Designing a minibinder for a bacterial sulfur carrier

A glycine at the very end of the chain is the signature residue of our target, the bacterial molybdopterin synthase sulfur carrier subunit, which uses it to carry sulfur. The binding site took in this tail, nearby loops and the face of a β-sheet.

Target sequence: MVKVHIPQLFRQQAGGATTVEATGTTLREIVADLVRQFPALENRVIDDAGIRPEILLAVGADEAFDANQAVAPGSEVFILPAIAGG

Starting binder: NYIERIIEEIKDEFEEILESIDNAEDLKELQRKLRREILKILKEVLEEYKDDPERREEMIDRLIDLFEYFVDVIEEKLEKIEQ

Computed backbone of the complex, before any changes:
Amino acid sequence: MVKVHIPQLFRQQAGGATTVEATGTTLREIVADLVRQFPALENRVIDDAGIRPEILLAVGADEAFDANQAVAPGSEVFILPAIAGG
Amino acid sequence: NYIERIIEEIKDEFEEILESIDNAEDLKELQRKLRREILKILKEVLEEYKDDPERREEMIDRLIDLFEYFVDVIEEKLEKIEQ
């Protein structure tokens, strides 16, 4: 179980939730579980090419660059907006 | 209250810097600075409020909202410059 913090940008797509519990062992799996719960998030955070360039993902306070990186149980994931190329 | 003060100081500093910038290169550098600062503060919030979950969530939400606000303002300014 991983707690995912949802930015205001995606709040409506996530049913108004500020946090969502998701399962998975990688960021890609965790985001896929978010999309299963909230289909409107499909391809908004991670797509086939990896983490969307307009998105900053962090595990704890550490920025993530690899959609396939492992995420330990009990971790927190933060979805934040960012400008591409950052 | 220490973290709250830091958040307000960064907000004020960022607004001043943003008002003085008139080119895309400096705006992109400001985005990189914002990115580093938000992650640094997030680390402090996660550690300092671990025993007060309601306040911890409130501080996290305030930080995320502030970050989102500045990203939007920078993007708007970049669009005007890069027409």

The binder was an 83-residue helical protein that met the target with its second and third helices. A script chose the mutations, making each in the best design up to that point, called the parent sequence here. All structures and binding outcomes were computed, and none came from an assay.

1. In the p.Lys43Arg variant, predicted binding was about as strong as in the parent sequence. The binder's helix 2 lysine had rested against target Ala61. Arginine kept that contact and added a hydrogen bond to the Ala61 backbone and a salt bridge with target Asp62. These may have done little more than replace interactions with water, and the mutation was not kept.

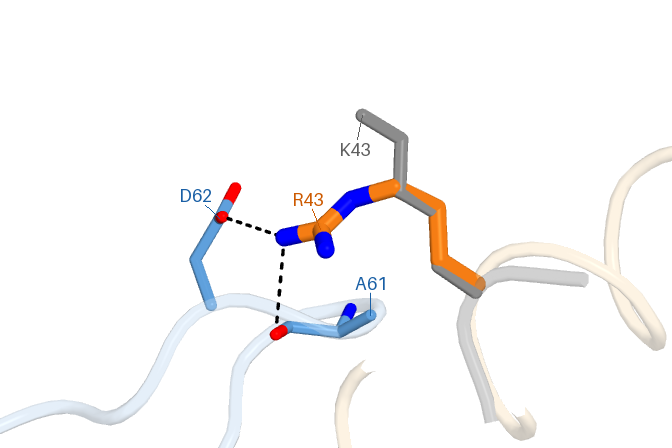
The p.Lys43Arg mutation beside target Ala61 and Asp62, with the old side chain gray, the new one orange and target residues blue. In every panel, a dashed line is a polar contact in that particular model; the text follows the consensus of the predictions, so the two can differ.

2. Here was the story with p.Leu42Tyr: it was predicted to bind far worse. Leu42, on helix 2, had nestled against the target's Ala61 and Phe78. With tyrosine, the binder could not be placed reliably, so there were no new contacts to interpret. The ring may have been too bulky for the space, and leucine stayed.

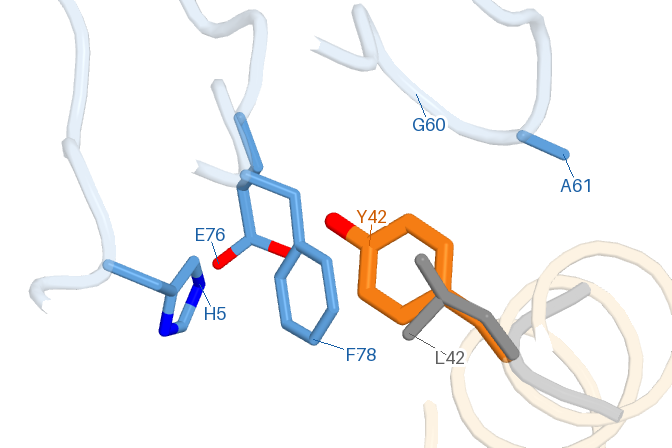
Position 42 in p.Leu42Tyr, with target His5, Gly60, Ala61, Glu76 and Phe78.

3. Compared with the parent sequence, the binder carrying p.Glu57Met showed essentially no change in predicted affinity. Glu57, on helix 3, had formed a salt bridge with target Lys3 while sitting near the like-charged target Glu76. Methionine lay against the target's His5 and Thr19 instead, and binder Arg56 was no longer close to Lys3. Losing an attraction and two repulsions while gaining some packing apparently came out even, so glutamate remained.

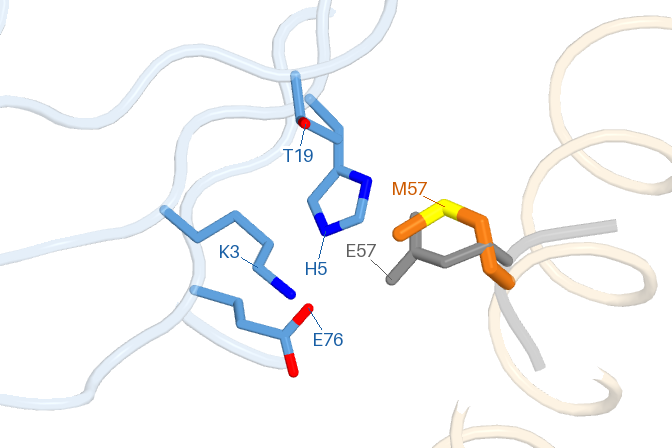
The p.Glu57Met mutation alongside target Lys3, His5, Thr19 and Glu76.

4. In the p.Lys28Tyr variant, modelled binding was stronger than in the parent sequence. The helix 2 lysine had made no lasting contact with the target, whereas tyrosine reached Ile83, Gly85 and Gly86 in its tail. Glycines leave their backbone exposed, and a broad ring plausibly gave them a surface to lie on. This variant became the parent sequence.

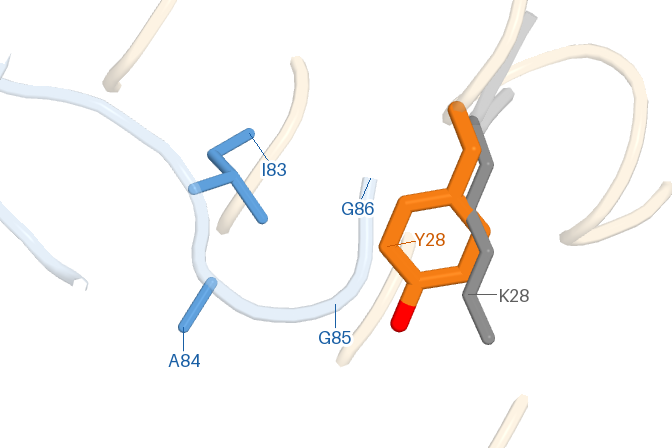
The p.Lys28Tyr mutation with target Ile83, Ala84, Gly85 and Gly86.

5. As for p.Val45Ile, it was expected to bind about the same. Neither side chain at this helix 2 position touched the target consistently. The extra carbon seemed to have nothing to offer the interface, and valine was retained.

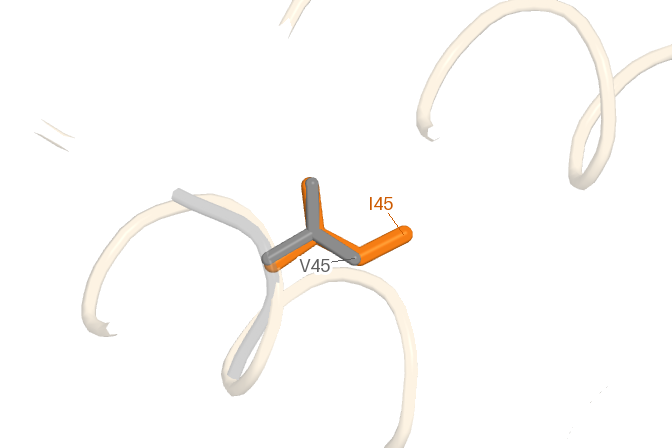
The p.Val45Ile mutation, with no target residue close enough to draw.

6. Relative to the parent sequence, the binder with p.Ile60Phe lost predicted affinity. In that parent, Ile60 on helix 3 had touched target His5. Phenylalanine touched both His5 and target Phe78, but binder Leu46 traded its own contact with Phe78 for one with target Ala61. The ring may have crowded a patch that was already well filled, and it was dropped.

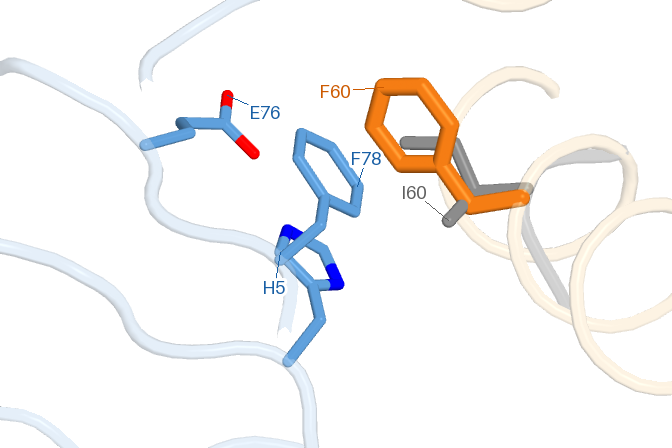
The p.Ile60Phe mutation near target His5, Glu76 and Phe78.

7. With p.Arg56Tyr, computed binding was far weaker than in the parent sequence. Arg56, on helix 3, had formed a salt bridge with target Glu76, despite lying near the positive target Lys3. Tyrosine hydrogen-bonded to Glu76 and leaned against it, but offered no charge. Binder Tyr28 also lost all its contacts with the distant tail, suggesting that the charge pair had helped position the whole binder. Arginine stayed.

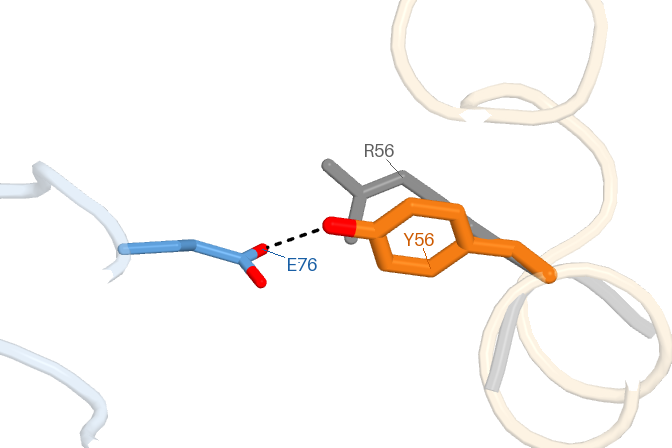
The p.Arg56Tyr mutation next to target Glu76.

8. The verdict on p.Leu78Phe was that it bound worse in the model. Both side chains, near the end of binder helix 3, touched target Ile83. With phenylalanine there, however, binder Tyr28 lost hold of the target's Ile83 and Gly86. The larger group probably disturbed the packing around the tail, and was not carried forward.

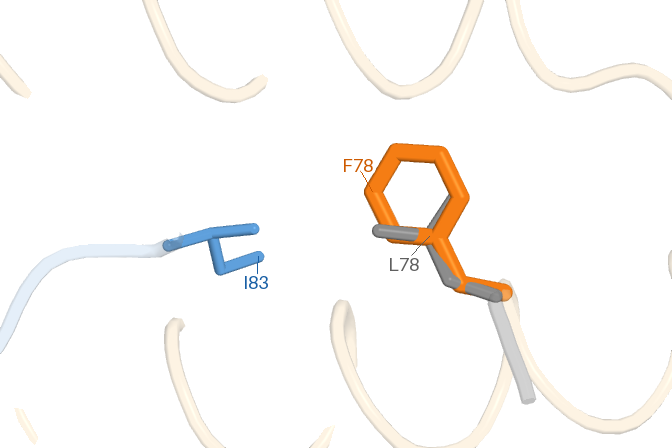
The p.Leu78Phe mutation beside target Ile83.

9. Against the parent sequence, the binder carrying p.Leu42Glu showed a large loss of predicted affinity. Glutamate still touched target Phe78 but gave up leucine's contact with target Ala61, and binder Leu46 came away from Phe78. Stripping water from a charge to set it on a nonpolar patch is costly, which likely compounded the poorer fit. Leucine was kept.

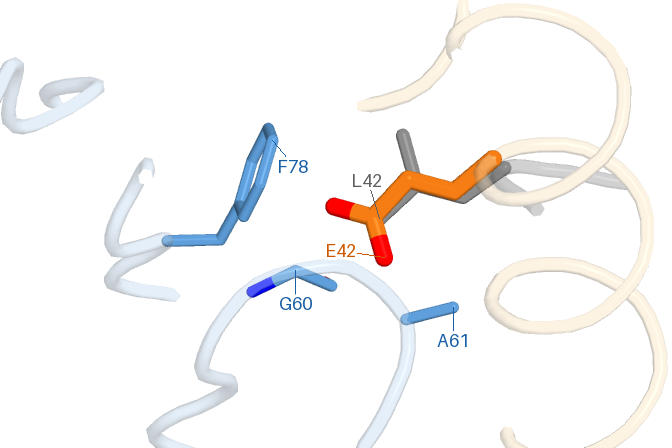
The p.Leu42Glu mutation with target Gly60, Ala61 and Phe78.

10. In the p.Leu42Val variant, predicted binding was much weaker than in the parent sequence. Valine was nonpolar but shorter than leucine, reaching target Phe78 and missing target Ala61, and it too was discarded. Taken with tyrosine and glutamate, this suggested that the position needed both leucine's greasy character and its particular size.

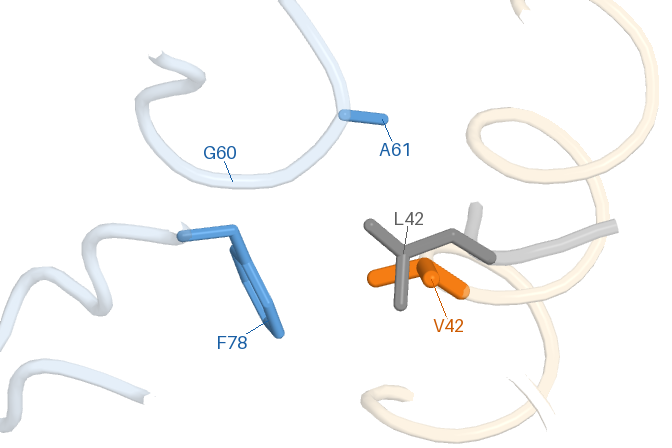
The p.Leu42Val mutation with target Gly60, Ala61 and Phe78.

11. When it came to p.Ile60Met, the binder was predicted to bind worse. Methionine added target Phe78 to isoleucine's contact with target His5, and binder Gln31 and Val71 both picked up target Ala82. Those gains did not explain the decline. Like phenylalanine, methionine lacked isoleucine's compact, β-branched shape, which may have mattered more. The parent sequence stood.

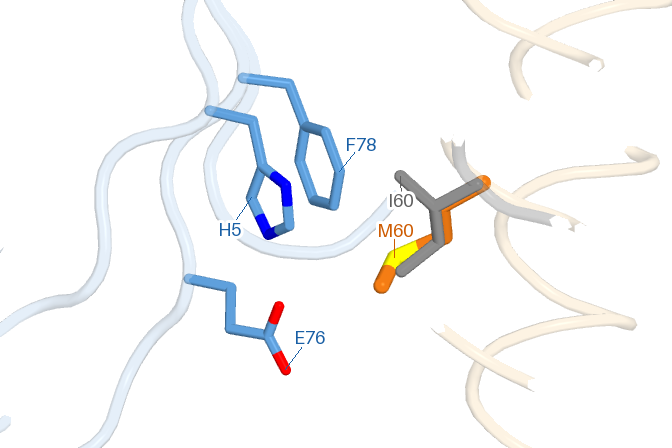
The p.Ile60Met mutation near target His5, Glu76 and Phe78.

12. Next to the parent sequence, the binder with p.Tyr28Met showed little change in expected affinity. Methionine held on to target Ile83 and Gly85 but not Gly86, while binder Val71 gained target Ala82. A sizeable, largely nonpolar side chain thus seemed enough to engage the tail, with or without a ring. Tyrosine remained in place.

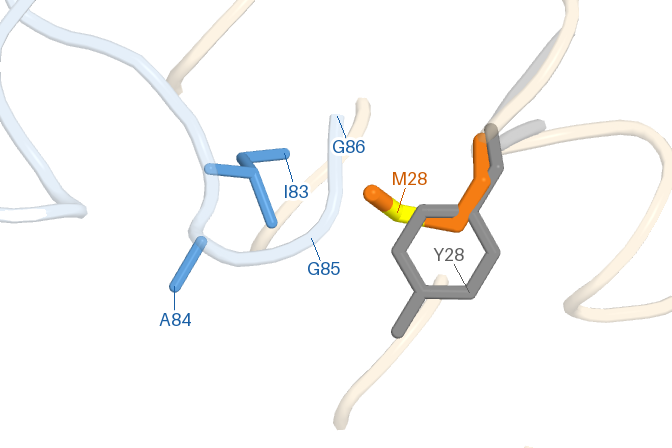
The p.Tyr28Met mutation with target Ile83, Ala84, Gly85 and Gly86.

13. In the p.Glu75Asp variant, modelled binding roughly matched that of the parent sequence. Both acidic side chains on helix 3 lay against target Ile83. Shortening the residue preserved its charge and that contact, so its exact length appeared unimportant. Glutamate was left as it was.

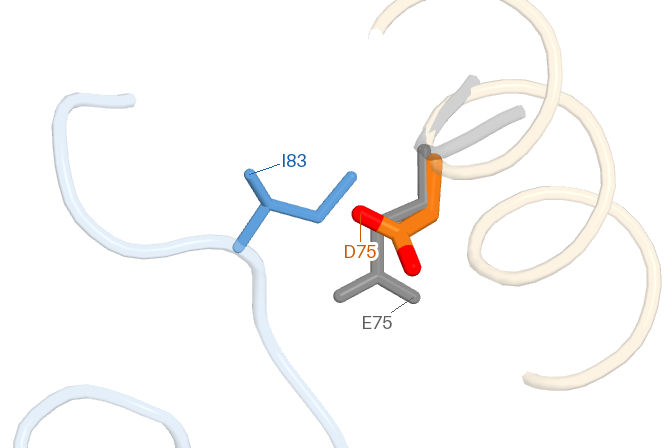
The p.Glu75Asp mutation beside target Ile83.

14. Here was how p.Arg32Ile fared: it was predicted to bind about the same. Arg32, on helix 2, had touched the target's terminal Gly86, whereas isoleucine made no persistent contact. That touch at the tip of the tail was apparently worth little, but with nothing gained, arginine stayed.

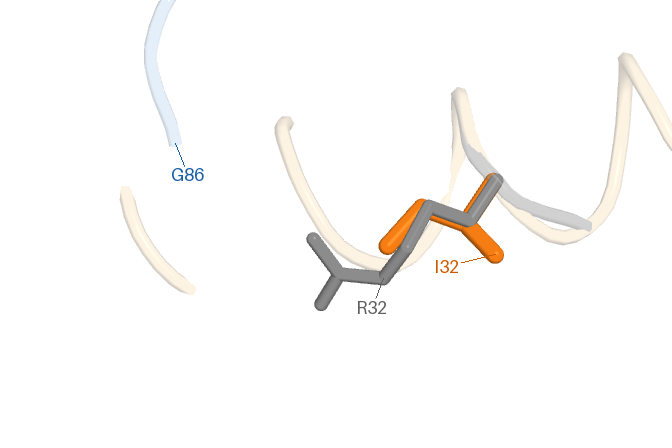
The p.Arg32Ile mutation near target Gly86.

15. In comparison with the parent sequence, the binder carrying p.Ile60Tyr showed lower computed affinity. Tyrosine reached target Phe78 as well as His5. Meanwhile, binder Glu57 lost its salt bridge with target Lys3 and moved away from target Glu76, and binder Glu68 lost its hydrogen bond to the backbone of target Leu9. The mutation was dropped. Phenylalanine, methionine and tyrosine had all fared worse, suggesting that a longer side chain here kept helix 3 from seating well.

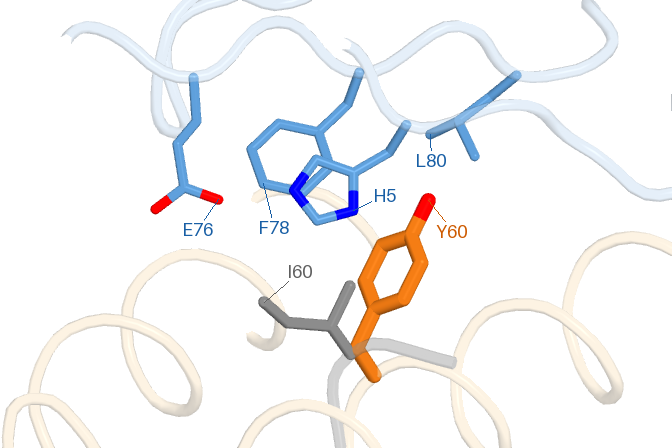
The p.Ile60Tyr mutation with target His5, Glu76, Phe78 and Leu80.

16. In the p.Phe67Tyr variant, predicted binding was stronger than in the parent sequence. Phe67, on helix 3, had lain against the target's Leu80 and Pro81. Tyrosine preserved both contacts and added a hydrogen bond to the Pro81 backbone. Its hydroxyl was the only chemical difference, so the gain probably came from supplying a polar partner with the ring packing intact. This became the new parent sequence.

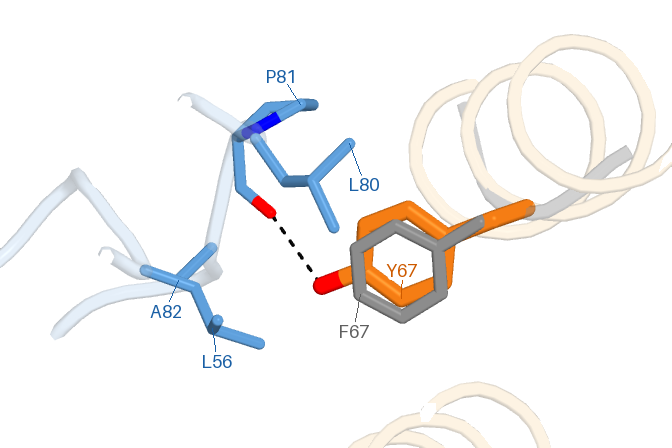
The p.Phe67Tyr mutation among target Leu56, Leu80, Pro81 and Ala82.

17. As for p.Lys43Arg, now made in the binder with Tyr28 and Tyr67, it was expected to bind about the same. Arginine again kept lysine's contact with target Ala61, hydrogen-bonded to its backbone and paired with target Asp62. In two backgrounds, then, these extra polar contacts had brought no clear benefit, and lysine was retained.

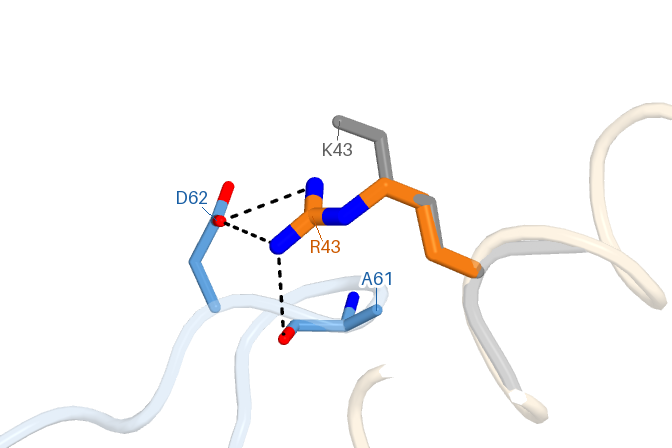
The p.Lys43Arg mutation beside target Ala61 and Asp62.

18. Set against the parent sequence, the binder with p.Glu29Ala showed no real shift in predicted affinity. Although it neighbored Tyr28 on helix 2, neither glutamate nor alanine made regular contact with the target. The charge seemed to play no part in binding, and the mutation was not adopted.

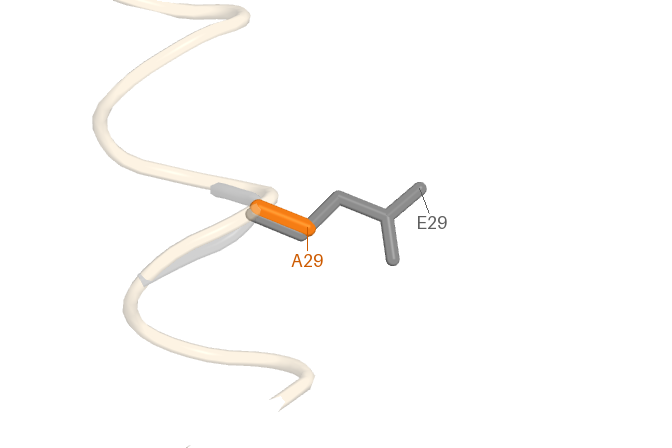
The p.Glu29Ala mutation, with no target residue near enough to show.

19. In the p.Tyr67Ile variant, modelled binding was far weaker than in the parent sequence. Isoleucine touched target Leu80, Pro81 and additionally Ile83, but lost the backbone hydrogen bond. Contacts shifted widely: binder Tyr28 and Ile74 let go of target Ile83, binder Gln31 and Leu34 met target Ala84 and Ile83 respectively, and binder Ile64 moved from target Phe78 to Pro7. The missing ring and hydroxyl had probably both helped hold the base of the tail in place. Tyrosine stayed.

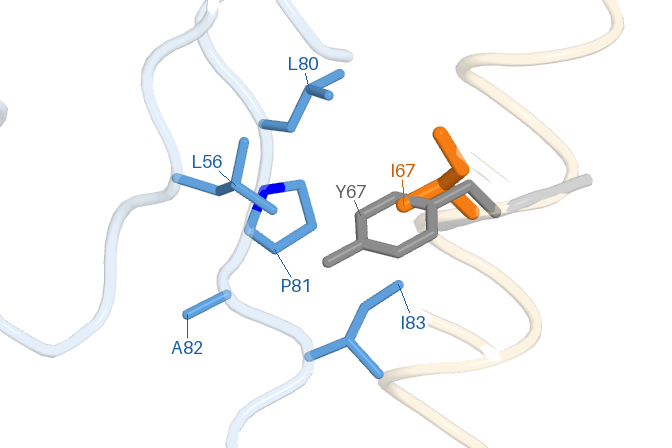
The p.Tyr67Ile mutation among target Leu56, Leu80, Pro81, Ala82 and Ile83.

The best design overall carried p.Lys28Tyr and p.Phe67Tyr. It was predicted to bind far better than the starting binder, and its interface was modelled with confidence.

Final binder: NYIERIIEEIKDEFEEILESIDNAEDLYELQRKLRREILKILKEVLEEYKDDPERREEMIDRLIDLYEYFVDVIEEKLEKIEQ

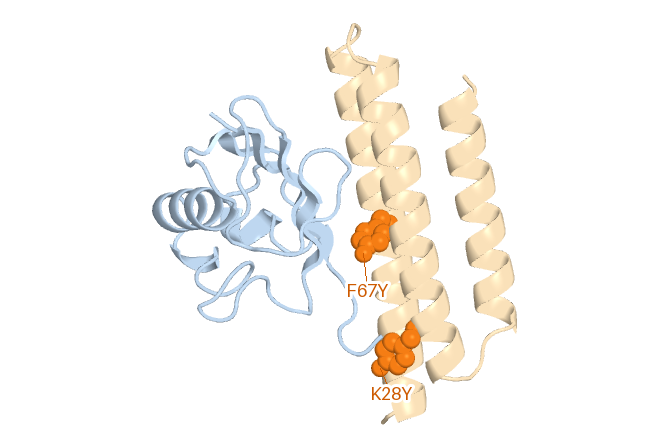
The final complex, with the target pale blue, the binder pale orange and the side chains that differ from the start as orange spheres.

On the target's sheet, the predictions favored closely fitted nonpolar side chains: leucine at binder position 42, spanning target Ala61 and Phe78, and isoleucine at 60, against target His5. At 67 they favored tyrosine, whose ring covered target Leu80 and Pro81 while it hydrogen-bonded to the backbone. The target's tail was best met by tyrosine or methionine at binder position 28, with leucine preferred to phenylalanine at 78. Arginine at 56, paired with target Glu76, did much better than tyrosine.

Other binder residues completed the modelled interface but were never mutated, so their preferences remained open. Leu46 and Ile64 adjoined target Phe78, Arg35 paired with target Glu63, Glu68 bonded to the backbone of target Gln8 and Leu9, and Gln31, Val71 and Ile74 gathered around target Ile83. The changes tried at binder positions 29, 32, 43, 45, 57 and 75 made little difference.

The predictions argued against bulk, charge or a shorter side chain at 42, longer side chains at 60, and giving up the charge at 56 or the ring at 67. They favored engaging the target's tail and exposed backbone while leaving the snug fit on the sheet undisturbed.